Biochemist: The target is a HicB family protein from an Actinomycetes toxin-antitoxin system. Its sequence is: MVEEVKTYHAEVTRDGRFWLIRVREIDRSTQALRYKDVVTMANELIEIMDGVKEDEYDLHLEVHLPSSVKDHQARAEVLREEAQRKQAEAAAEHRAAVQELLALGVSQREAGEVLGMSFQRVSQLAKSS

The starting binder is an antibody Fv: VH: QVQLQESGPGLVKPSETLSLTCTVSGFLFRLFFYHWVRQAPGKGLEWLGVISYLESTEYNTPFTSRLTISVDTSKNQFSLKLSSVTAADTAVYYCARGDLDPLDHWGQGTLVTVSS VL: EIVLTQSPDFQSVTPKEKVTITCRASQSIGKRLHWYQQKPDQSPKLLIKHATELFSGIPSRFSGSGSGTDFTLTINSLEAEDAATYYCQQSNSDPLTFGQGTKLEIK

This is the structural model for those sequences.
Amino acid sequence: MVEEVKTYHAEVTRDGRFWLIRVREIDRSTQALRYKDVVTMANELIEIMDGVKEDEYDLHLEVHLPSSVKDHQARAEVLREEAQRKQAEAAAEHRAAVQELLALGVSQREAGEVLGMSFQRVSQLAKSS
Amino acid sequence: QVQLQESGPGLVKPSETLSLTCTVSGFLFRLFFYHWVRQAPGKGLEWLGVISYLESTEYNTPFTSRLTISVDTSKNQFSLKLSSVTAADTAVYYCARGDLDPLDHWGQGTLVTVSS
Amino acid sequence: EIVLTQSPDFQSVTPKEKVTITCRASQSIGKRLHWYQQKPDQSPKLLIKHATELFSGIPSRFSGSGSGTDFTLTINSLEAEDAATYYCQQSNSDPLTFGQGTKLEIK
Repeated sequence: MVEEVKTYHAEVTRDGRFWLIRVREIDRSTQALRYKDVVTMANELIEIMDGVKEDEYDLHLEVHLPSSVKDHQARAEVLREEAQRKQAEAAAEHRAAVQELLALGVSQREAGEVLGMSFQRVSQLAKSS
Repeated sequence: QVQLQESGPGLVKPSETLSLTCTVSGFLFRLFFYHWVRQAPGKGLEWLGVISYLESTEYNTPFTSRLTISVDTSKNQFSLKLSSVTAADTAVYYCARGDLDPLDHWGQGTLVTVSS
Repeated sequence: EIVLTQSPDFQSVTPKEKVTITCRASQSIGKRLHWYQQKPDQSPKLLIKHATELFSGIPSRFSGSGSGTDFTLTINSLEAEDAATYYCQQSNSDPLTFGQGTKLEIK
């Protein structure tokens, strides 16, 4: 059985011009000017204050964002999912158009010319069931 | 005991570069942020910029083309270089330690005079 | 740039009295406001951090209040050694800025 290592929990918030980093287990905060430095600064705090090395613990980072930021993220994900569904619907309509032309006796090459699609695209859409 | 001490020339000629060093002791250098602030004679305090142990910097806007702040972790030092100085740059220059934004310890300050 | 306006610029005060100094920010800065004391020929000294937190070693007669745009430094029962210039400073946004200062003198 692998021995469990100590886990530190760093809470990260934007505090004006700095990223505030609070490590719960140490009851001491540090800061980073740039987000890319957050993990490094958290590790420095832990290693200096508890006298440990990087491979002797795990760091769990939790970034606390304003609710307005979370709302934008959620709305963006909803819109991304809707876009995926709309793309799938468009692909289905393209397939139906190709299949209707083929049912009228139009060749795949002619269907491509009529619909403004490559022959390869038409062939792919014609094979779908 | 936390200590910060500025050092460097007290007289600089116009158009030359002002260069100062702050030597710190009594605390873990890597845990804090390091600021330069100046005060012209009879005037208020003016923030110049900040540097972290990782060399990330922010400069006050009027100084972005003339100011360089650097660190030397092996010597527990950080430095200021201000190029193309004029009489308007005559001031007492302070180094200070930042701990979650407030400047909780300051050096004694050093007067730098820009004069022909 | 955030402008901090202190009031008053100058005040002559009697020992043992309560002194109030205000700092108004040109936009909301939350509690990212700090107070410093500077005696003649000395460097500034941190008194209050984050609007209300007394810094280690500062006498309890000093206190801070406020958030947003309006902040107050209070000295309860002024002592002669409190004659100095007081500055507020914001850390909400770049550049960091200081108020113009409030000079307190003893009557």

Which part of the target matters here?

Structural biologist: A patch where a helix meets strands and loops, mixing hydrophobic and charged side chains. All structures here are modeled, so every effect on binding is a prediction, not a measurement. Numbering is sequential along each chain.

Biochemist: With the start as our baseline, is predicted binding preserved in the heavy L54Q mutant?

Structural biologist: The start has no reliable pose, so the contacts of its residues, heavy Leu54 included, are unknown. Yes, predicted binding is essentially preserved, and the baseline stays. The glutamine only grazes target Asp37, Thr40 and Met41, probably too lightly to matter.

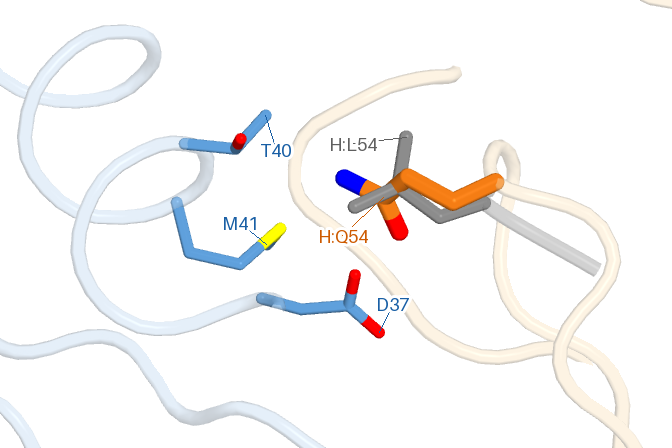
Heavy L54Q, with the old side chain gray, the new one orange, and target Asp37, Thr40 and Met41 blue. Here and below, any dashes link polar atoms that lie close in one sampled model; some don't hold up in repeat predictions, and the text doesn't count them.

Biochemist: Is heavy T57S, in CDR-H2, predicted to be a poorer binder than the baseline?

Structural biologist: No, an equivalent one in the model, so it isn't kept. The serine has a backbone hydrogen bond with target Arg34, which presumably has little need of threonine's methyl group.

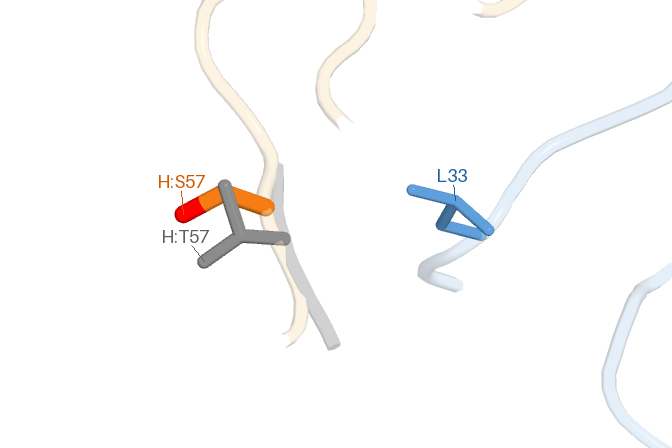
Heavy T57S beside target Leu33.

Biochemist: Is heavy D99N, in CDR-H3, likely to gain or lose affinity?

Structural biologist: Likely to lose it. The mutation removes a negative charge while keeping the shape, but without a dependable pose I can't say why that matters.

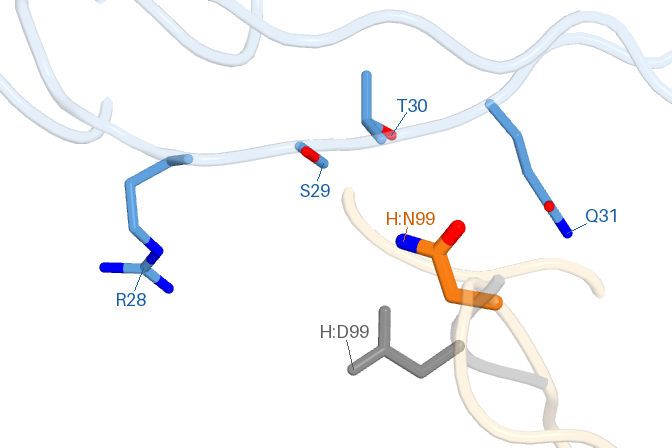
Heavy D99N with target Arg28, Ser29, Thr30 and Gln31.

Biochemist: True or false: with heavy F32W, in CDR-H1, predicted binding falls below the baseline.

Structural biologist: True, it is predicted to bind less well. The larger ring may be hard to accommodate, though there is no trustworthy pose to confirm that.

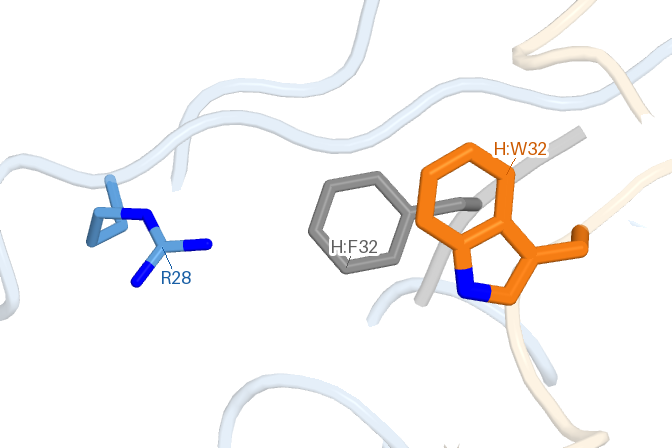
Heavy F32W near target Arg28.

Biochemist: Does heavy I51Y, in CDR-H2, push the expected affinity up or down?

Structural biologist: Down, by prediction. The complex remains uncertain, so it is only a guess that a bulky tyrosine disturbs the loop's own packing.

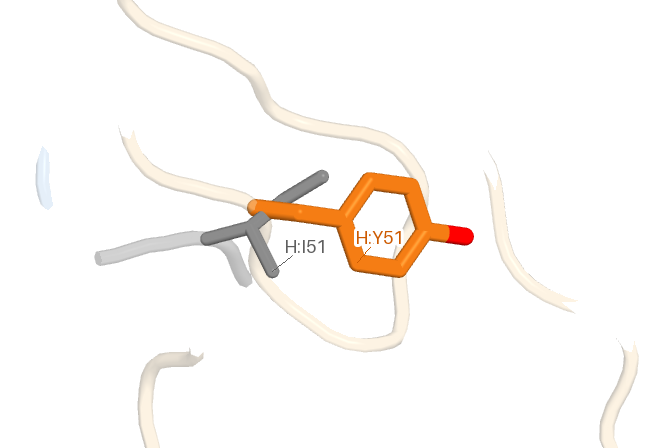
Heavy I51Y, with no target residue close enough to draw.

Biochemist: Is the modeled binder worse after heavy R30L, in CDR-H1?

Structural biologist: No, it is expected to bind about the same, and the arginine stays. No reliable contacts explain why losing the charge is tolerated.

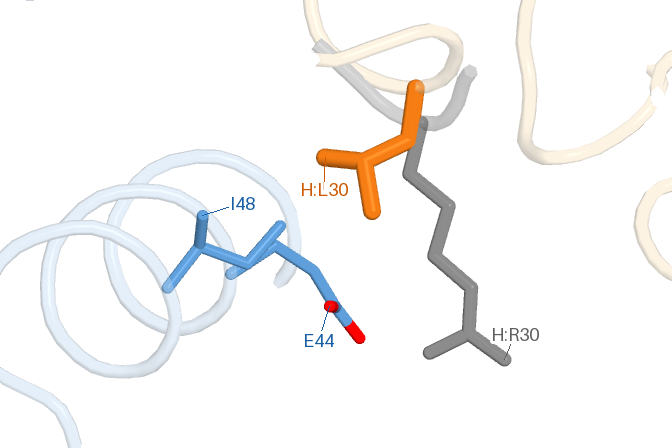
Heavy R30L with target Glu44 and Ile48.

Biochemist: Is predicted binding preserved with light R32S, in CDR-L1?

Structural biologist: No, the model has it reduced. The long, positive side chain may be useful opposite an acidic residue, but this mutant can't be placed with confidence.

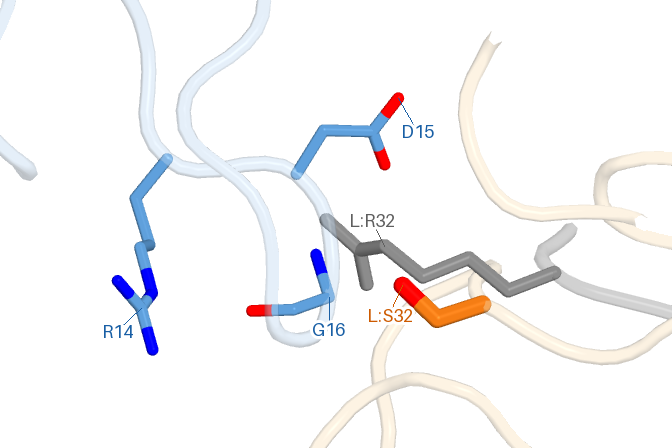
Light R32S with target Arg14, Asp15 and Gly16.

Biochemist: Is light N92T, in CDR-L3, a poorer binder in the model?

Structural biologist: No, it is computed to be equivalent, so the start remains the baseline. One small polar residue replaces another, and the pose is still unresolved.

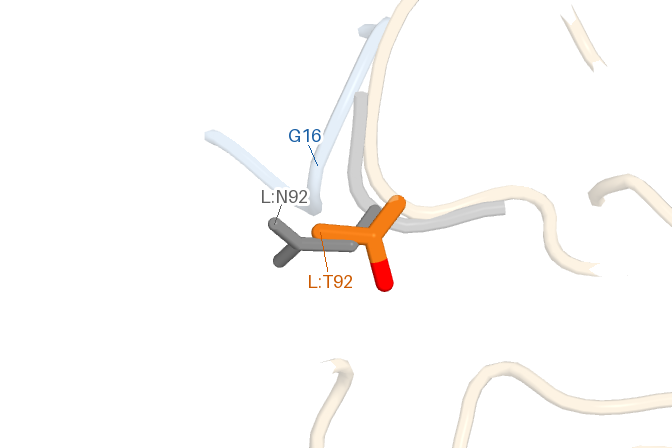
Light N92T near target Gly16.

Biochemist: Assess whether heavy F33L, in CDR-H1, is likely to gain or lose affinity.

Structural biologist: The phenylalanine's contacts are unknown. The mutant is likely to gain affinity, and becomes the baseline. Its leucine rests against target Gln31 and Leu33 in a defined pose. I infer that a smaller hydrophobic side chain lets the surfaces fit together.

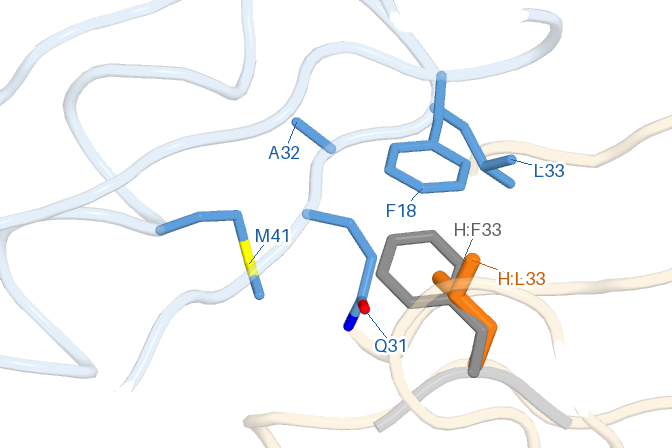
Heavy F33L among target Phe18, Gln31, Ala32, Leu33 and Met41.

Biochemist: Heavy Gly98, in CDR-H3, just brushes target Gln31. True or false: with G98E, predicted binding no longer keeps up with the baseline.

Structural biologist: False; it is predicted to bind far better, and the mutation carries forward. The glutamate forms a salt bridge with target Arg17, which glycine cannot do, and that is the likeliest reason. Heavy Leu100 also gains contact with target Leu20, while heavy Val50 loses its packing against target Leu33.

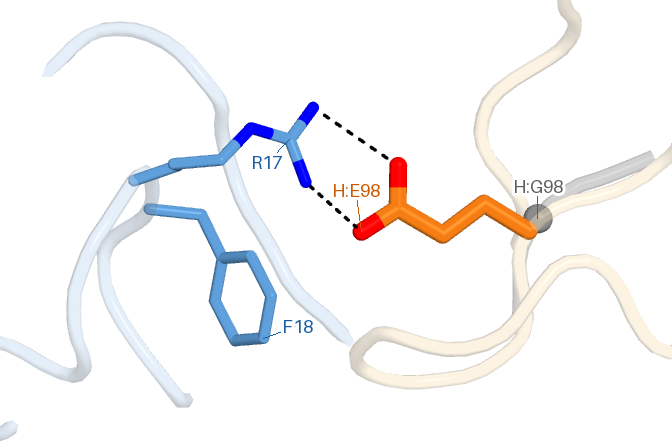
Heavy G98E with target Arg17 and Phe18.

Biochemist: Heavy Tyr53, in CDR-H2, lies against Met41 and Glu44 of the target helix and hydrogen-bonds to the latter. In your opinion, does Y53H move predicted affinity up or down?

Structural biologist: Up in the model, making this the baseline. Histidine keeps the hydrogen bond but not the packing. Heavy Arg30 now reaches target Ile48, and heavy Glu98 hydrogen-bonds to target Gln31. Heavy Leu31 gives up a backbone hydrogen bond to target Gln31 and contact with target Glu44. The smaller ring may let the neighboring loops settle more favorably.

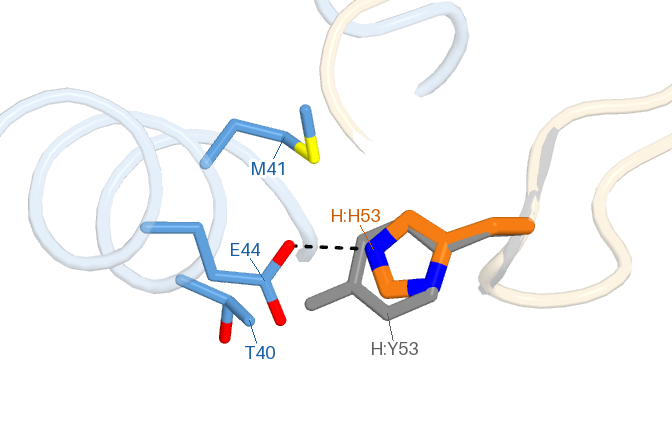
Heavy Y53H with target Thr40, Met41 and Glu44.

Biochemist: Heavy Phe32 makes only glancing contact with target Arg28. Is the modeled binder worse after F32Y?

Structural biologist: No, it is predicted to bind about the same, so phenylalanine stays. Tyrosine adds a hydrogen bond to target Arg28, but that may merely replace bonds to water.

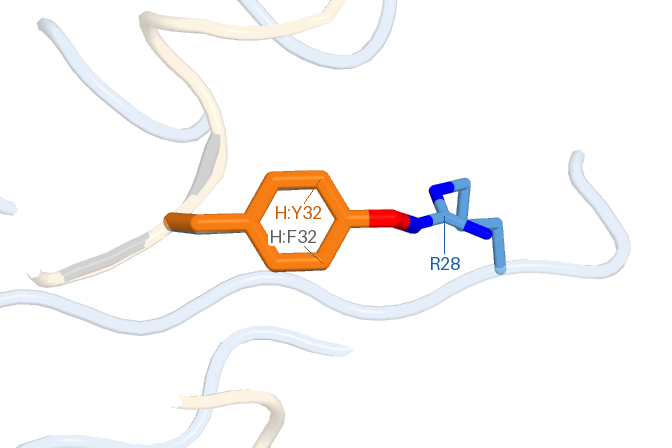
Heavy F32Y beside target Arg28.

Biochemist: Heavy Ser52, in CDR-H2, lightly touches target Leu33. Is predicted binding preserved with S52R?

Structural biologist: No, it is greatly reduced in the prediction. The mutant no longer has a credible pose, so contacts can't supply the reason. Arginine may be too large here, or repelled by nearby target arginines.

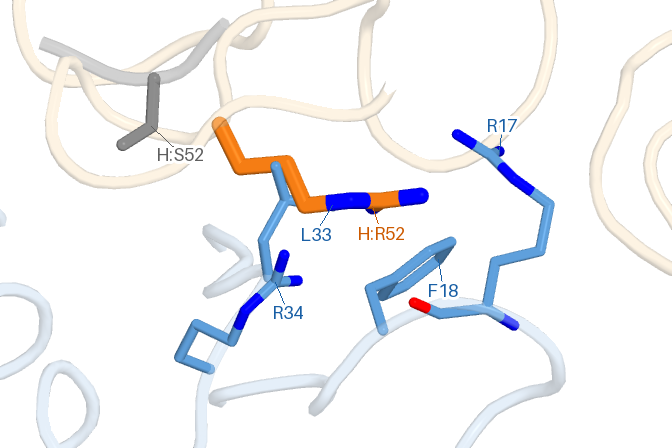
Heavy S52R laid onto the earlier design's pose, with target Arg17, Phe18, Leu33 and Arg34.

Biochemist: In the same loop, heavy Glu58 forms a salt bridge with target Arg34. Is E58D expected to be a poorer binder?

Structural biologist: No, an equivalent one by prediction, and the baseline is unchanged. Aspartate keeps the salt bridge, perhaps because the flexible arginine accommodates a shorter partner.

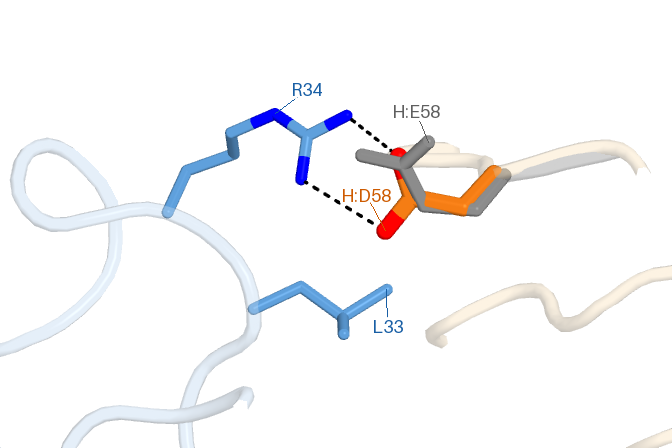
Heavy E58D with target Leu33 and Arg34.

Biochemist: Heavy Leu31, in CDR-H1, nestles against target Leu45 and Ile48 and has a backbone hydrogen bond with target Thr30. Is L31N likely to gain or lose affinity?

Structural biologist: Likely to lose a great deal. Asparagine only skims target Thr30 and Ile48. Heavy Phe27 also loses target Ile48, and heavy Leu100 loses target Phe18 and Leu20. New packing of heavy Leu28, His53 and Glu58 against target Ile48, Met41 and Arg34, respectively, doesn't compensate. A polar amide probably suits this hydrophobic helix face poorly, shifting the wider interface.

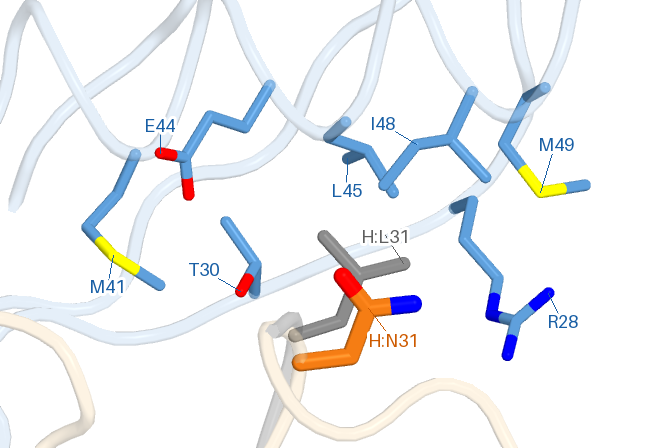
Heavy L31N with target residues including Thr30, Leu45 and Ile48.

Biochemist: Which design ranks highest overall?

Structural biologist: The one carrying heavy F33L, G98E and Y53H. It has a confidently modeled interface and is predicted to bind far better than the start: VH: QVQLQESGPGLVKPSETLSLTCTVSGFLFRLFLYHWVRQAPGKGLEWLGVISHLESTEYNTPFTSRLTISVDTSKNQFSLKLSSVTAADTAVYYCAREDLDPLDHWGQGTLVTVSS VL: EIVLTQSPDFQSVTPKEKVTITCRASQSIGKRLHWYQQKPDQSPKLLIKHATELFSGIPSRFSGSGSGTDFTLTINSLEAEDAATYYCQQSNSDPLTFGQGTKLEIK

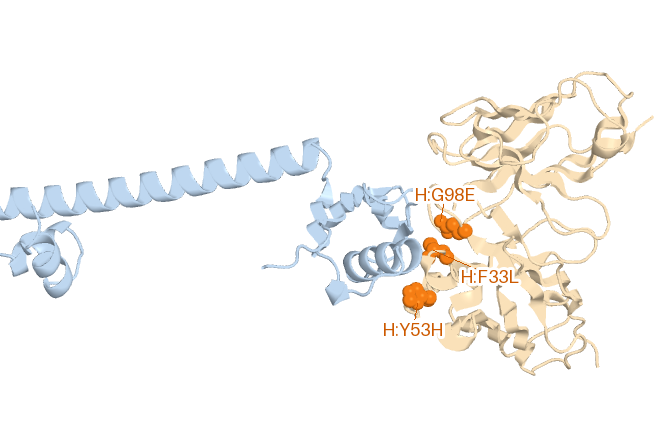
The final complex, with the target pale blue, the binder pale orange, and the side chains changed by heavy F33L, Y53H and G98E as orange spheres.

Biochemist: So what does this target want from a binder?

Structural biologist: The predictions favor hydrophobic packing supported by matched charges. Leucine suits heavy position 31 against target Leu45 and Ile48, and heavy position 33 against target Gln31 and Leu33. Heavy Leu100 covers target Phe18 and Leu20, though no mutant tests it.

They also favor an acid at heavy 98 facing target Arg17, which pairs with heavy Asp101 and light Asp94 as well. Either acid serves at heavy 58 opposite target Arg34, while light Arg32 pairs with target Asp15. At heavy 53, a compact hydrogen-bonding ring suits target Glu44.

The models argue most strongly against asparagine at heavy 31 and arginine at heavy 52. In the starting background, they also disfavor heavy D99N, F32W and I51Y, and light R32S. An extra hydrogen bond alone, as with heavy F32Y, need not improve predicted binding.